Biochemist: The target is a MarR family transcription regulator from Lactobacillaceae: MKSSLTALAETAKLQTAMLKKITKAQGITVAEWQLLIQLAAGANTQEKLATAMQLDTSTLSRQLASLVKKERLSKEAIGRDRRQLVYTVTPAGTAALTKINADYQQFEAEVFDKWPQDEQNLLRILLNRLNKSVSRILEP

The starting binder is a nanobody, numbered sequentially rather than by an antibody scheme: QLQLVESGGGLVQAGGSMRLSCAASGTIKHFEMGWHRQAPGKQRELVAKIFGGKTEYDDSVKGRFTISRDNTKNTVYLQMNSLKVEDTAVYYCAAGIFPVPGLDYWGQGTQVTVSS

Backbone model:
């Protein structure tokens, strides 16, 4: 039986692999999915997105360009001299977000399908306690 | 940048009810939304969360509190019934990108005081 921290790390890798699969089925990456969520929430300029996601401008520019090419975003120049770009999530972008949410909820339901409710509750409590314990050590 | 503003807090008698609201400045449909609370001298703790119609509750509030959301109004609610003195805390609305940690937005909080 693996240690608790080793099991946690391996489970996190499996969850990441599933997120990659779910987002790929919608033709986008996990990073692009996260960006679409921020755009849908109102962070619609490169400056707002860089702040919200703590990403450098070159990475963000590439991801925005990719989403525009994939027709998940549209862009429009606005403001004085039309020097500011505003991005809008397209109907295809919204549909991708909705499908990804549904697919992830289905994955979670399948993971816990055979679990008694009290075991699911205990796991939640113990994982939150573990997180607090690790956080306490990392914050002098 | 998503902004969250809580309202509906105040003073209430034990056994009473109260409804908190959290108004968001943008679309919350794709966020995991939640309520947390912090009593004086204690760490902030999860109270309830909602994502895609699925809800979770801390055991101390289960059966008494109900989280709900209205995506057309970009608003999240916490209906609190059968309030106890132990529910006294500042209540915070939070939004996160499930299941990715570290991209959370928080409100300023609203005080809930339950008197005996």
């Amino acid at each position: 039986m693996k240690s608790s921290l080793t099991a946690l790390a391996e489970t996190a890798k499996l969850q990441t692999a599933m997120l990659k699969k779910i987002t790929k089925a919608q033709g986008i990456t996990v990073a692009e999915w996260q960006l679409l969520i921020q755009l849908a929430a109102g962070a619609n300029t490169q400056e707002k997105l860089a702040t919200a996601m703590q990403l450098d401008t070159s990475t963000l520019s590439r991801q925005l360009a990719s989403l525009v090419k994939k027709e998940r975003l549209s862009k429009e120049a606005i403001g004085r001299d039309r020097r500011q770009l505003v991005y809008t999530v397209t109907p295809a972008g919204t549909a991708a977000l909705t499908k990804i949410n549904a697919d992830y909820q289905q994955f979670e339901a399948e993971v816990f399908d055979k679990w008694p409710q009290d075991e699911q509750n205990l796991l939640r409590i113990l994982l939150n306690r573990l997180n607090k314990s690790v956080s306490r050590i990392l914050e002098p | 940048q998503l902004q969250l503003v809580e309202s509906g807090g105040g003073l209430v008698q034990a056994g009473g009810s109260m409804r908190l609201s959290c108004a968001a400045s943008g679309t919350i449909k794709h966020f995991e939304m939640g309520w947390h609370r912090q009593a004086p001298g204690k760490q902030r703790e999860l109270v309830a969360k909602i994502f895609g119609g699925k809800t979770e509750y801390d055991d101390s509030v289960k059966g008494r509190f109900t989280i709900s959301r209205d995506n057309t109004k970009n608003t999240v609610y916490l209906q609190m019934n059968s309030l106890k003195v132990e529910d006294t805390a500042v209540y915070y609305c939070a939004a996160g990108i499930f299941p990715v940690p570290g991209l959370d937005y928080w409100g300023q909080g609203t005080q809930v005081t339950v008197s005996s």

Structural biologist: All structures and binding effects here are computed, not measured.

Biochemist: What happens in the first trial, with K54Y in the binder's CDR2 and I97V and Y105S in CDR3?

Structural biologist: The combination comes out behind in the prediction, so the starting design remains the baseline. Neither version can be placed reliably on the target, which leaves no contacts to explain the result.

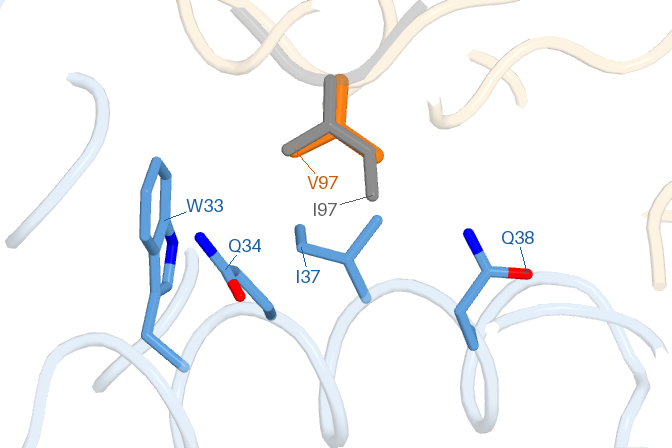
I97V is shown with the old side chain in gray, the new one in orange, and target W33, Q34, I37 and Q38 in blue. Dashes in these pictures mark polar contacts in a single prediction; some don't hold up in repeat predictions, and the text doesn't count them.

Biochemist: What about F31Y, in CDR1?

Structural biologist: Computed binding goes down. The replacement adds only a hydroxyl to the ring, but the binding geometry is still too uncertain to say what that group meets.

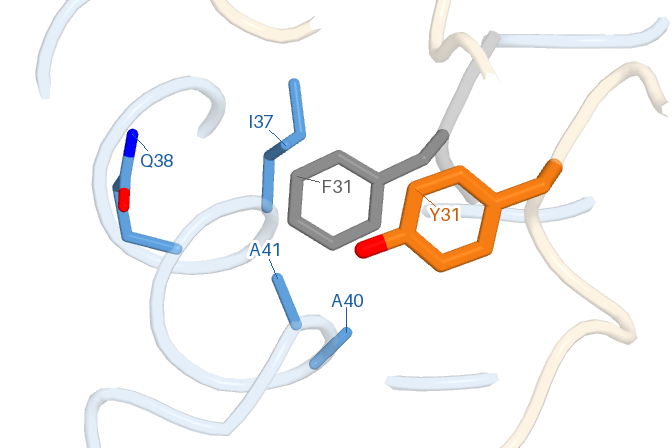
F31Y is shown with target I37, Q38, A40 and A41.

Biochemist: And H30Y and F31V in CDR1, together with F51A in CDR2?

Structural biologist: That design is less likely to bind, by the model. Two phenylalanines shrink, which might cost hydrophobic surface, but there is no dependable structure to support this or to single out one replacement.

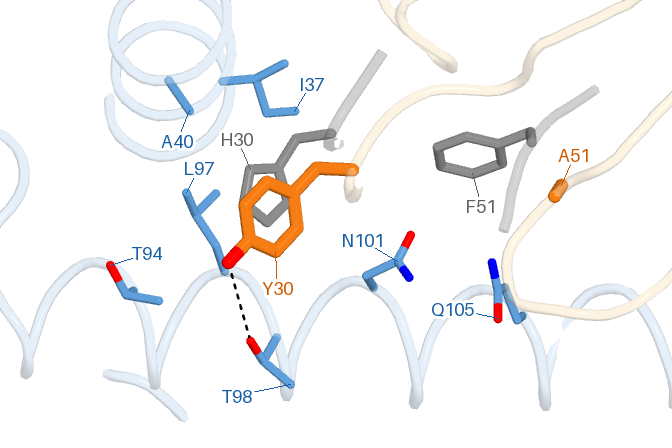
H30Y and F51A are shown with target I37, A40, T94, L97, T98, N101 and Q105.

Biochemist: How does L103T, in CDR3, fare?

Structural biologist: Predicted binding is improved, and this becomes the baseline. The nanobody now settles into a credible position, although T103 itself makes no lasting contact with the target. The smaller, more polar side chain may act indirectly, through the shape of the loop.

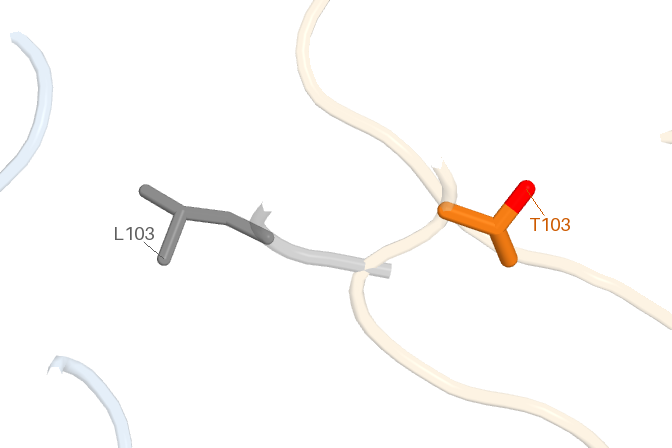
L103T is shown with the old binder laid onto the new pose and no target residue near enough to draw.

Biochemist: With T103 in place, what does E32S in CDR1 do?

Structural biologist: It comes out behind in the prediction. Binder E32 has no consistent partner on the target, yet with serine the placement becomes uncertain again. Direct contacts don't account for this.

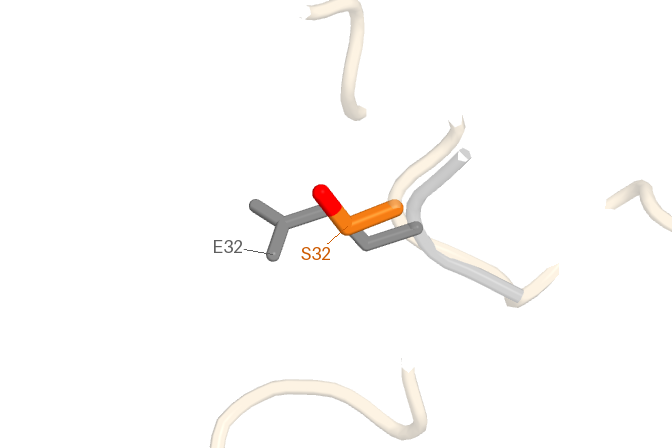
E32S is shown with no target residue near enough to draw.

Biochemist: What about K54D and Y57Q in CDR2, with I97V in CDR3?

Structural biologist: Computed binding drops sharply. In the baseline, binder K54 grazes target Q105, binder Y57 grazes target R124, and binder I97 rests against target W33 and I37. The variant has no reliable placement. Shortening I97 could loosen a hydrophobic fit, but the charge reversal or the lost ring could also be responsible.

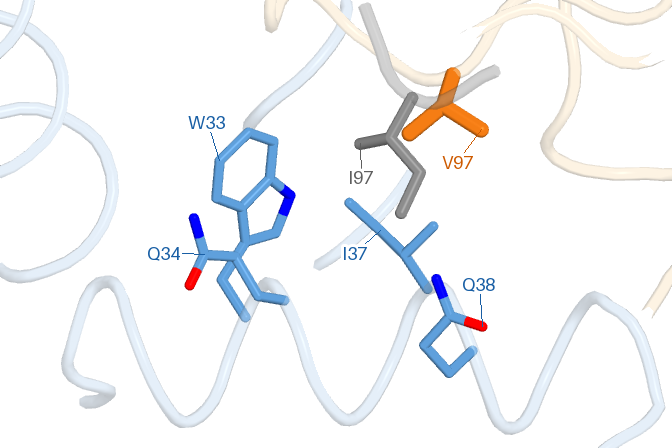
I97V is shown with target W33, Q34, I37 and Q38.

Biochemist: And one replacement in each loop, F31Y, G52T and Y105Q?

Structural biologist: This trial falls far behind in the prediction. Beforehand, binder F31 lies against target I37 and A41, binder G52 brushes target Q105, and binder Y105 both leans on and hydrogen-bonds to target Q38. Afterward, no clear arrangement emerges. A hydroxyl may suit the nonpolar patch under F31 poorly, consistent with F31Y alone, though the three effects can't be separated here.

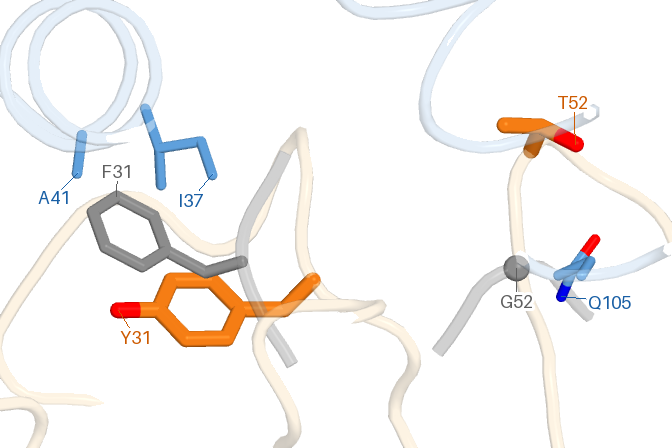
F31Y and G52T are shown with target I37, A41 and Q105.

Biochemist: What does F98Y do in CDR3?

Structural biologist: Computed binding goes up, and Y98 joins T103 in the baseline. The ring keeps its contact with target Y104, while the new hydroxyl hydrogen-bonds to target E108. The gain probably comes from reaching a carboxylate, a good acceptor, without giving up aromatic packing.

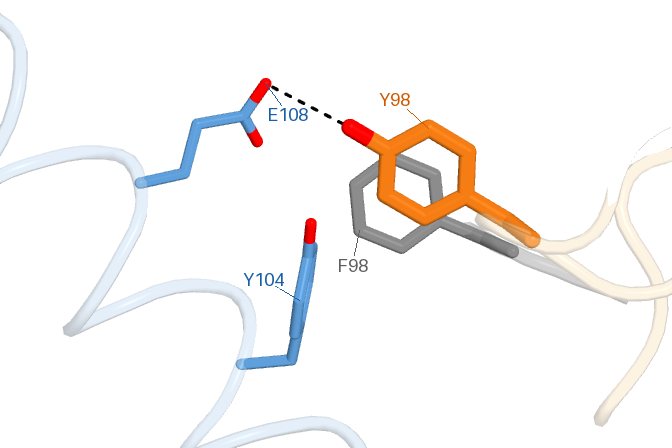
F98Y is shown with target Y104 and E108.

Biochemist: And D104E, in the same loop?

Structural biologist: Predicted binding is reduced, so D104 stays. Either acid hydrogen-bonds to target Q38, and the variant even adds a hydrogen bond from binder Q43 to target E139. The contacts therefore don't explain the decline, though the longer, more flexible glutamate might be harder to hold in place.

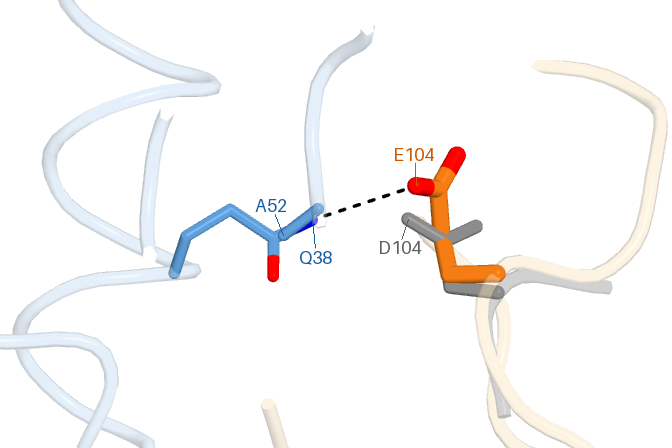
D104E is shown with target Q38 and A52.

Biochemist: How about K29E and H30F in CDR1, with G96S in CDR3?

Structural biologist: The design is more likely to bind, by the model, and all three enter the baseline. Binder H30 sits against target I37 and L97; F30 keeps both and adds A40. Binder position 29 loses a faint contact with target T98, and position 96 has no stable contact before or after. Elsewhere, binder F51 gains packing against target Q105. Phenylalanine plausibly suits its nonpolar surroundings better than histidine, but this trial doesn't isolate it.

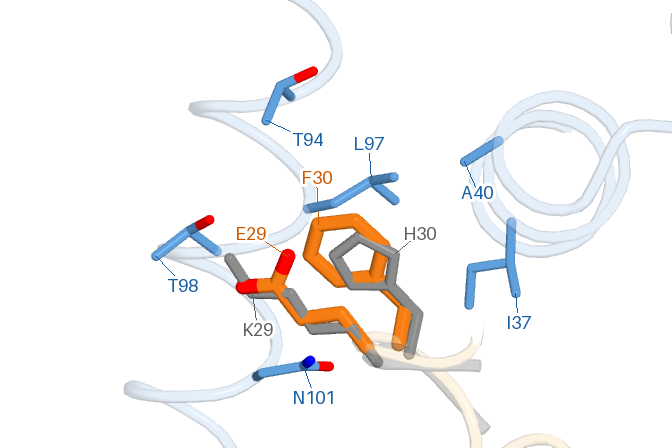
H30F and K29E are shown with target I37, A40, T94, L97, T98 and N101.

Biochemist: What happens with F30H, Y98F and D104E together?

Structural biologist: Predicted binding is greatly reduced. Binder H30 touches target L97 and T98, giving up I37 and A40. Binder F98 lies against target Y104 and E108 but lacks the hydrogen bond, and binder E104 no longer holds target Q38. Packing also disappears between binder I97 and target W33, and between binder Y105 and target Q38. The cost seems spread across the interface and can't be assigned to one replacement.

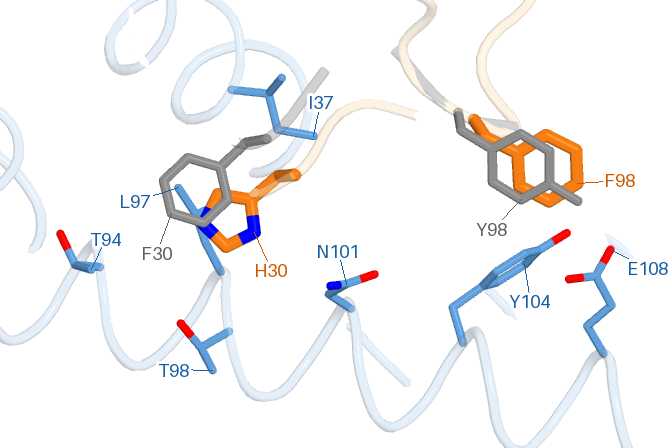
F30H and Y98F are shown with target I37, T94, L97, T98, N101, Y104 and E108.

Biochemist: What about G26M, in CDR1?

Structural biologist: It is much less likely to bind, by the model. Glycine only skims target A41, whereas methionine presses against A41 and G42. Binder F30 gains target T94, and binder P99 gains target W33. However, binder L2 loses target A41, F30 loses target I37, and binder T27 loses its hydrogen bond to the backbone of target A40. The added bulk appears to displace neighbors whose contacts matter more.

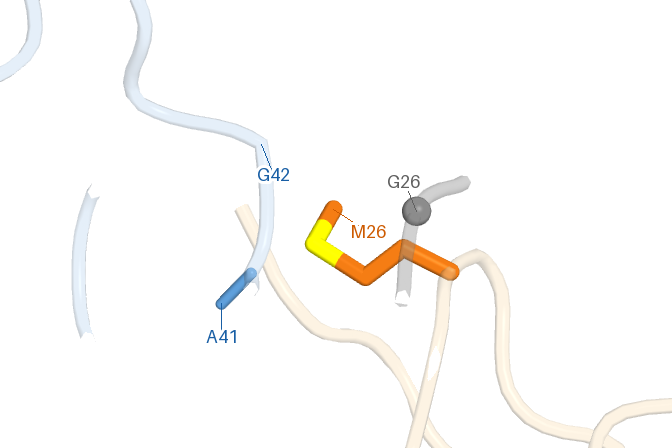
G26M is shown with target A41 and G42.

Biochemist: And G52E, in CDR2?

Structural biologist: Predicted binding is essentially unchanged, so the baseline keeps glycine. The glutamate hydrogen-bonds to target N101 and makes fuller contact with target Q105, and binder Y98 gains packing against target E108. Meanwhile, binder F51 loses Q105, so the gains and the loss may cancel.

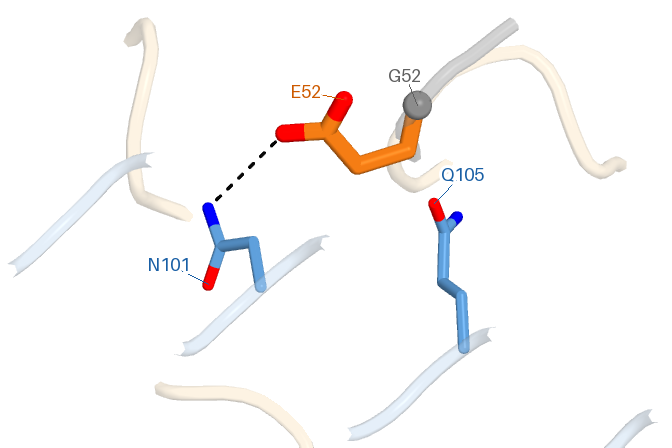
G52E is shown with target N101 and Q105.

Biochemist: How does P99I, in CDR3, turn out?

Structural biologist: Computed binding goes down. Proline contacts target Y104, and isoleucine reaches target L19 and W33 as well, while binder Y105 stops packing against target Q38. Proline restricts the backbone, and that support for the loop may be worth more than extra hydrophobic contact.

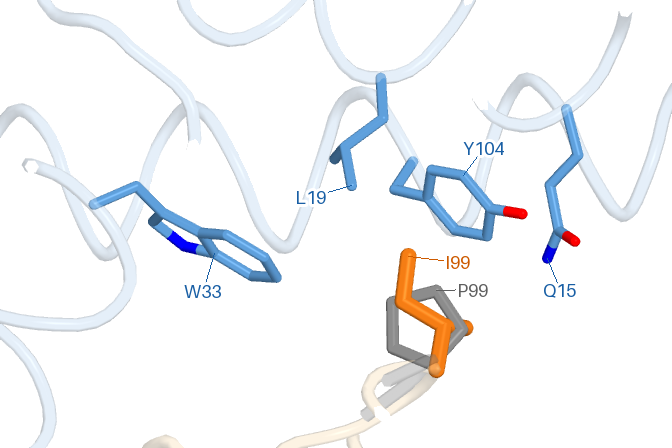
P99I is shown with target Q15, L19, W33 and Y104.

Biochemist: What does Y105L do, at the end of CDR3?

Structural biologist: It comes out about level in the prediction, and the baseline stays. Tyrosine packs against and hydrogen-bonds to target Q38, while leucine makes no persistent contact. Those interactions apparently contribute little overall.

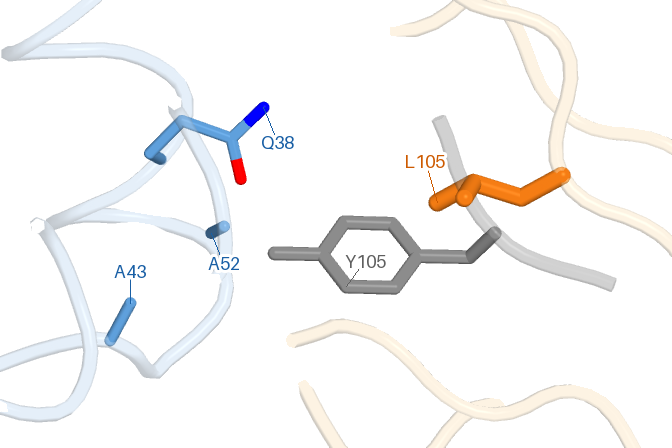
Y105L is shown with target Q38, A43 and A52.

Biochemist: And Y105T?

Structural biologist: Computed binding again holds about steady, and Y105 is retained. Threonine also gives up the contacts with target Q38. Since both a nonpolar and a small polar residue are tolerated, the ring seems dispensable.

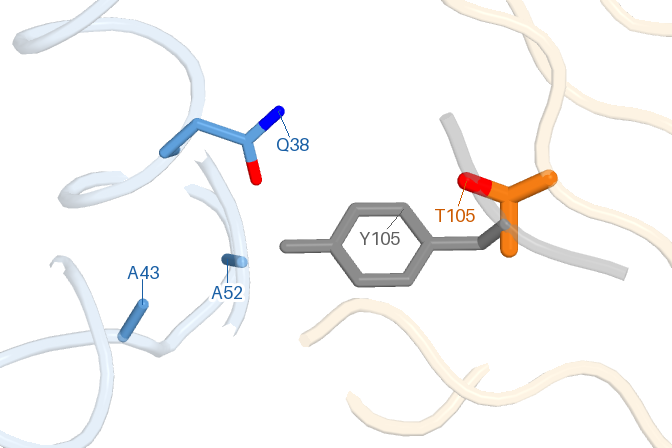
Y105T is shown with target Q38, A43 and A52.

Biochemist: Which design is best overall?

Structural biologist: The one carrying K29E, H30F, G96S, F98Y and L103T. It comes out far ahead of the start in the prediction, with moderate confidence in its modelled interface.

Its sequence is: QLQLVESGGGLVQAGGSMRLSCAASGTIEFFEMGWHRQAPGKQRELVAKIFGGKTEYDDSVKGRFTISRDNTKNTVYLQMNSLKVEDTAVYYCAASIYPVPGTDYWGQGTQVTVSS

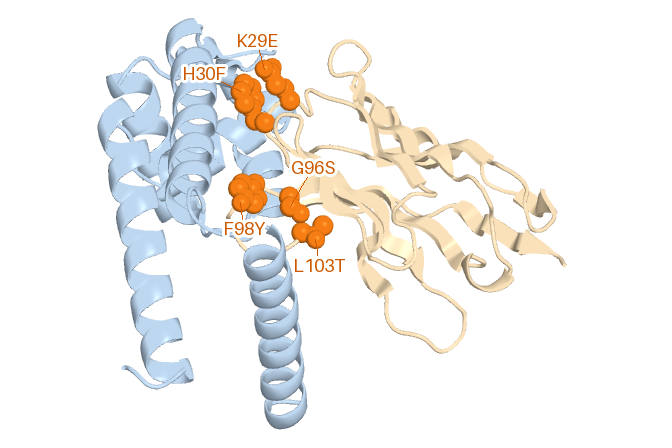
The whole final complex is shown with the target in pale blue, the binder in pale orange, and side chains that differ from the start as orange spheres.

Biochemist: So what does this target want from a binder?

Structural biologist: The predictions favor hydrophobic side chains against its helices. Binder F30 and F31 together cover target I37, A40, A41 and L97, while binder I97 and V100 meet target W33 and Q34, and binder F51 rests on target N101 and Q105. At binder position 98 they favor tyrosine, whose ring meets target Y104 and whose hydroxyl reaches target E108.

Around that core, they favor proline at binder position 99, threonine at 103 despite its lack of contact, and the shorter acid at 104 facing target Q38. A glycine at binder position 26 seems to leave room for L2 and T27 to reach target A41 and A40. Binder positions 52 and 105 tolerate some variation. Binder K62 lies near the like charge of target R124, a possible liability that no trial examines.

The predictions argue against bulk at binder position 26, a hydroxyl at 31, serine in place of E32, and trading P99 for a larger hydrophobic contact. They favor added contacts that leave the existing fit intact.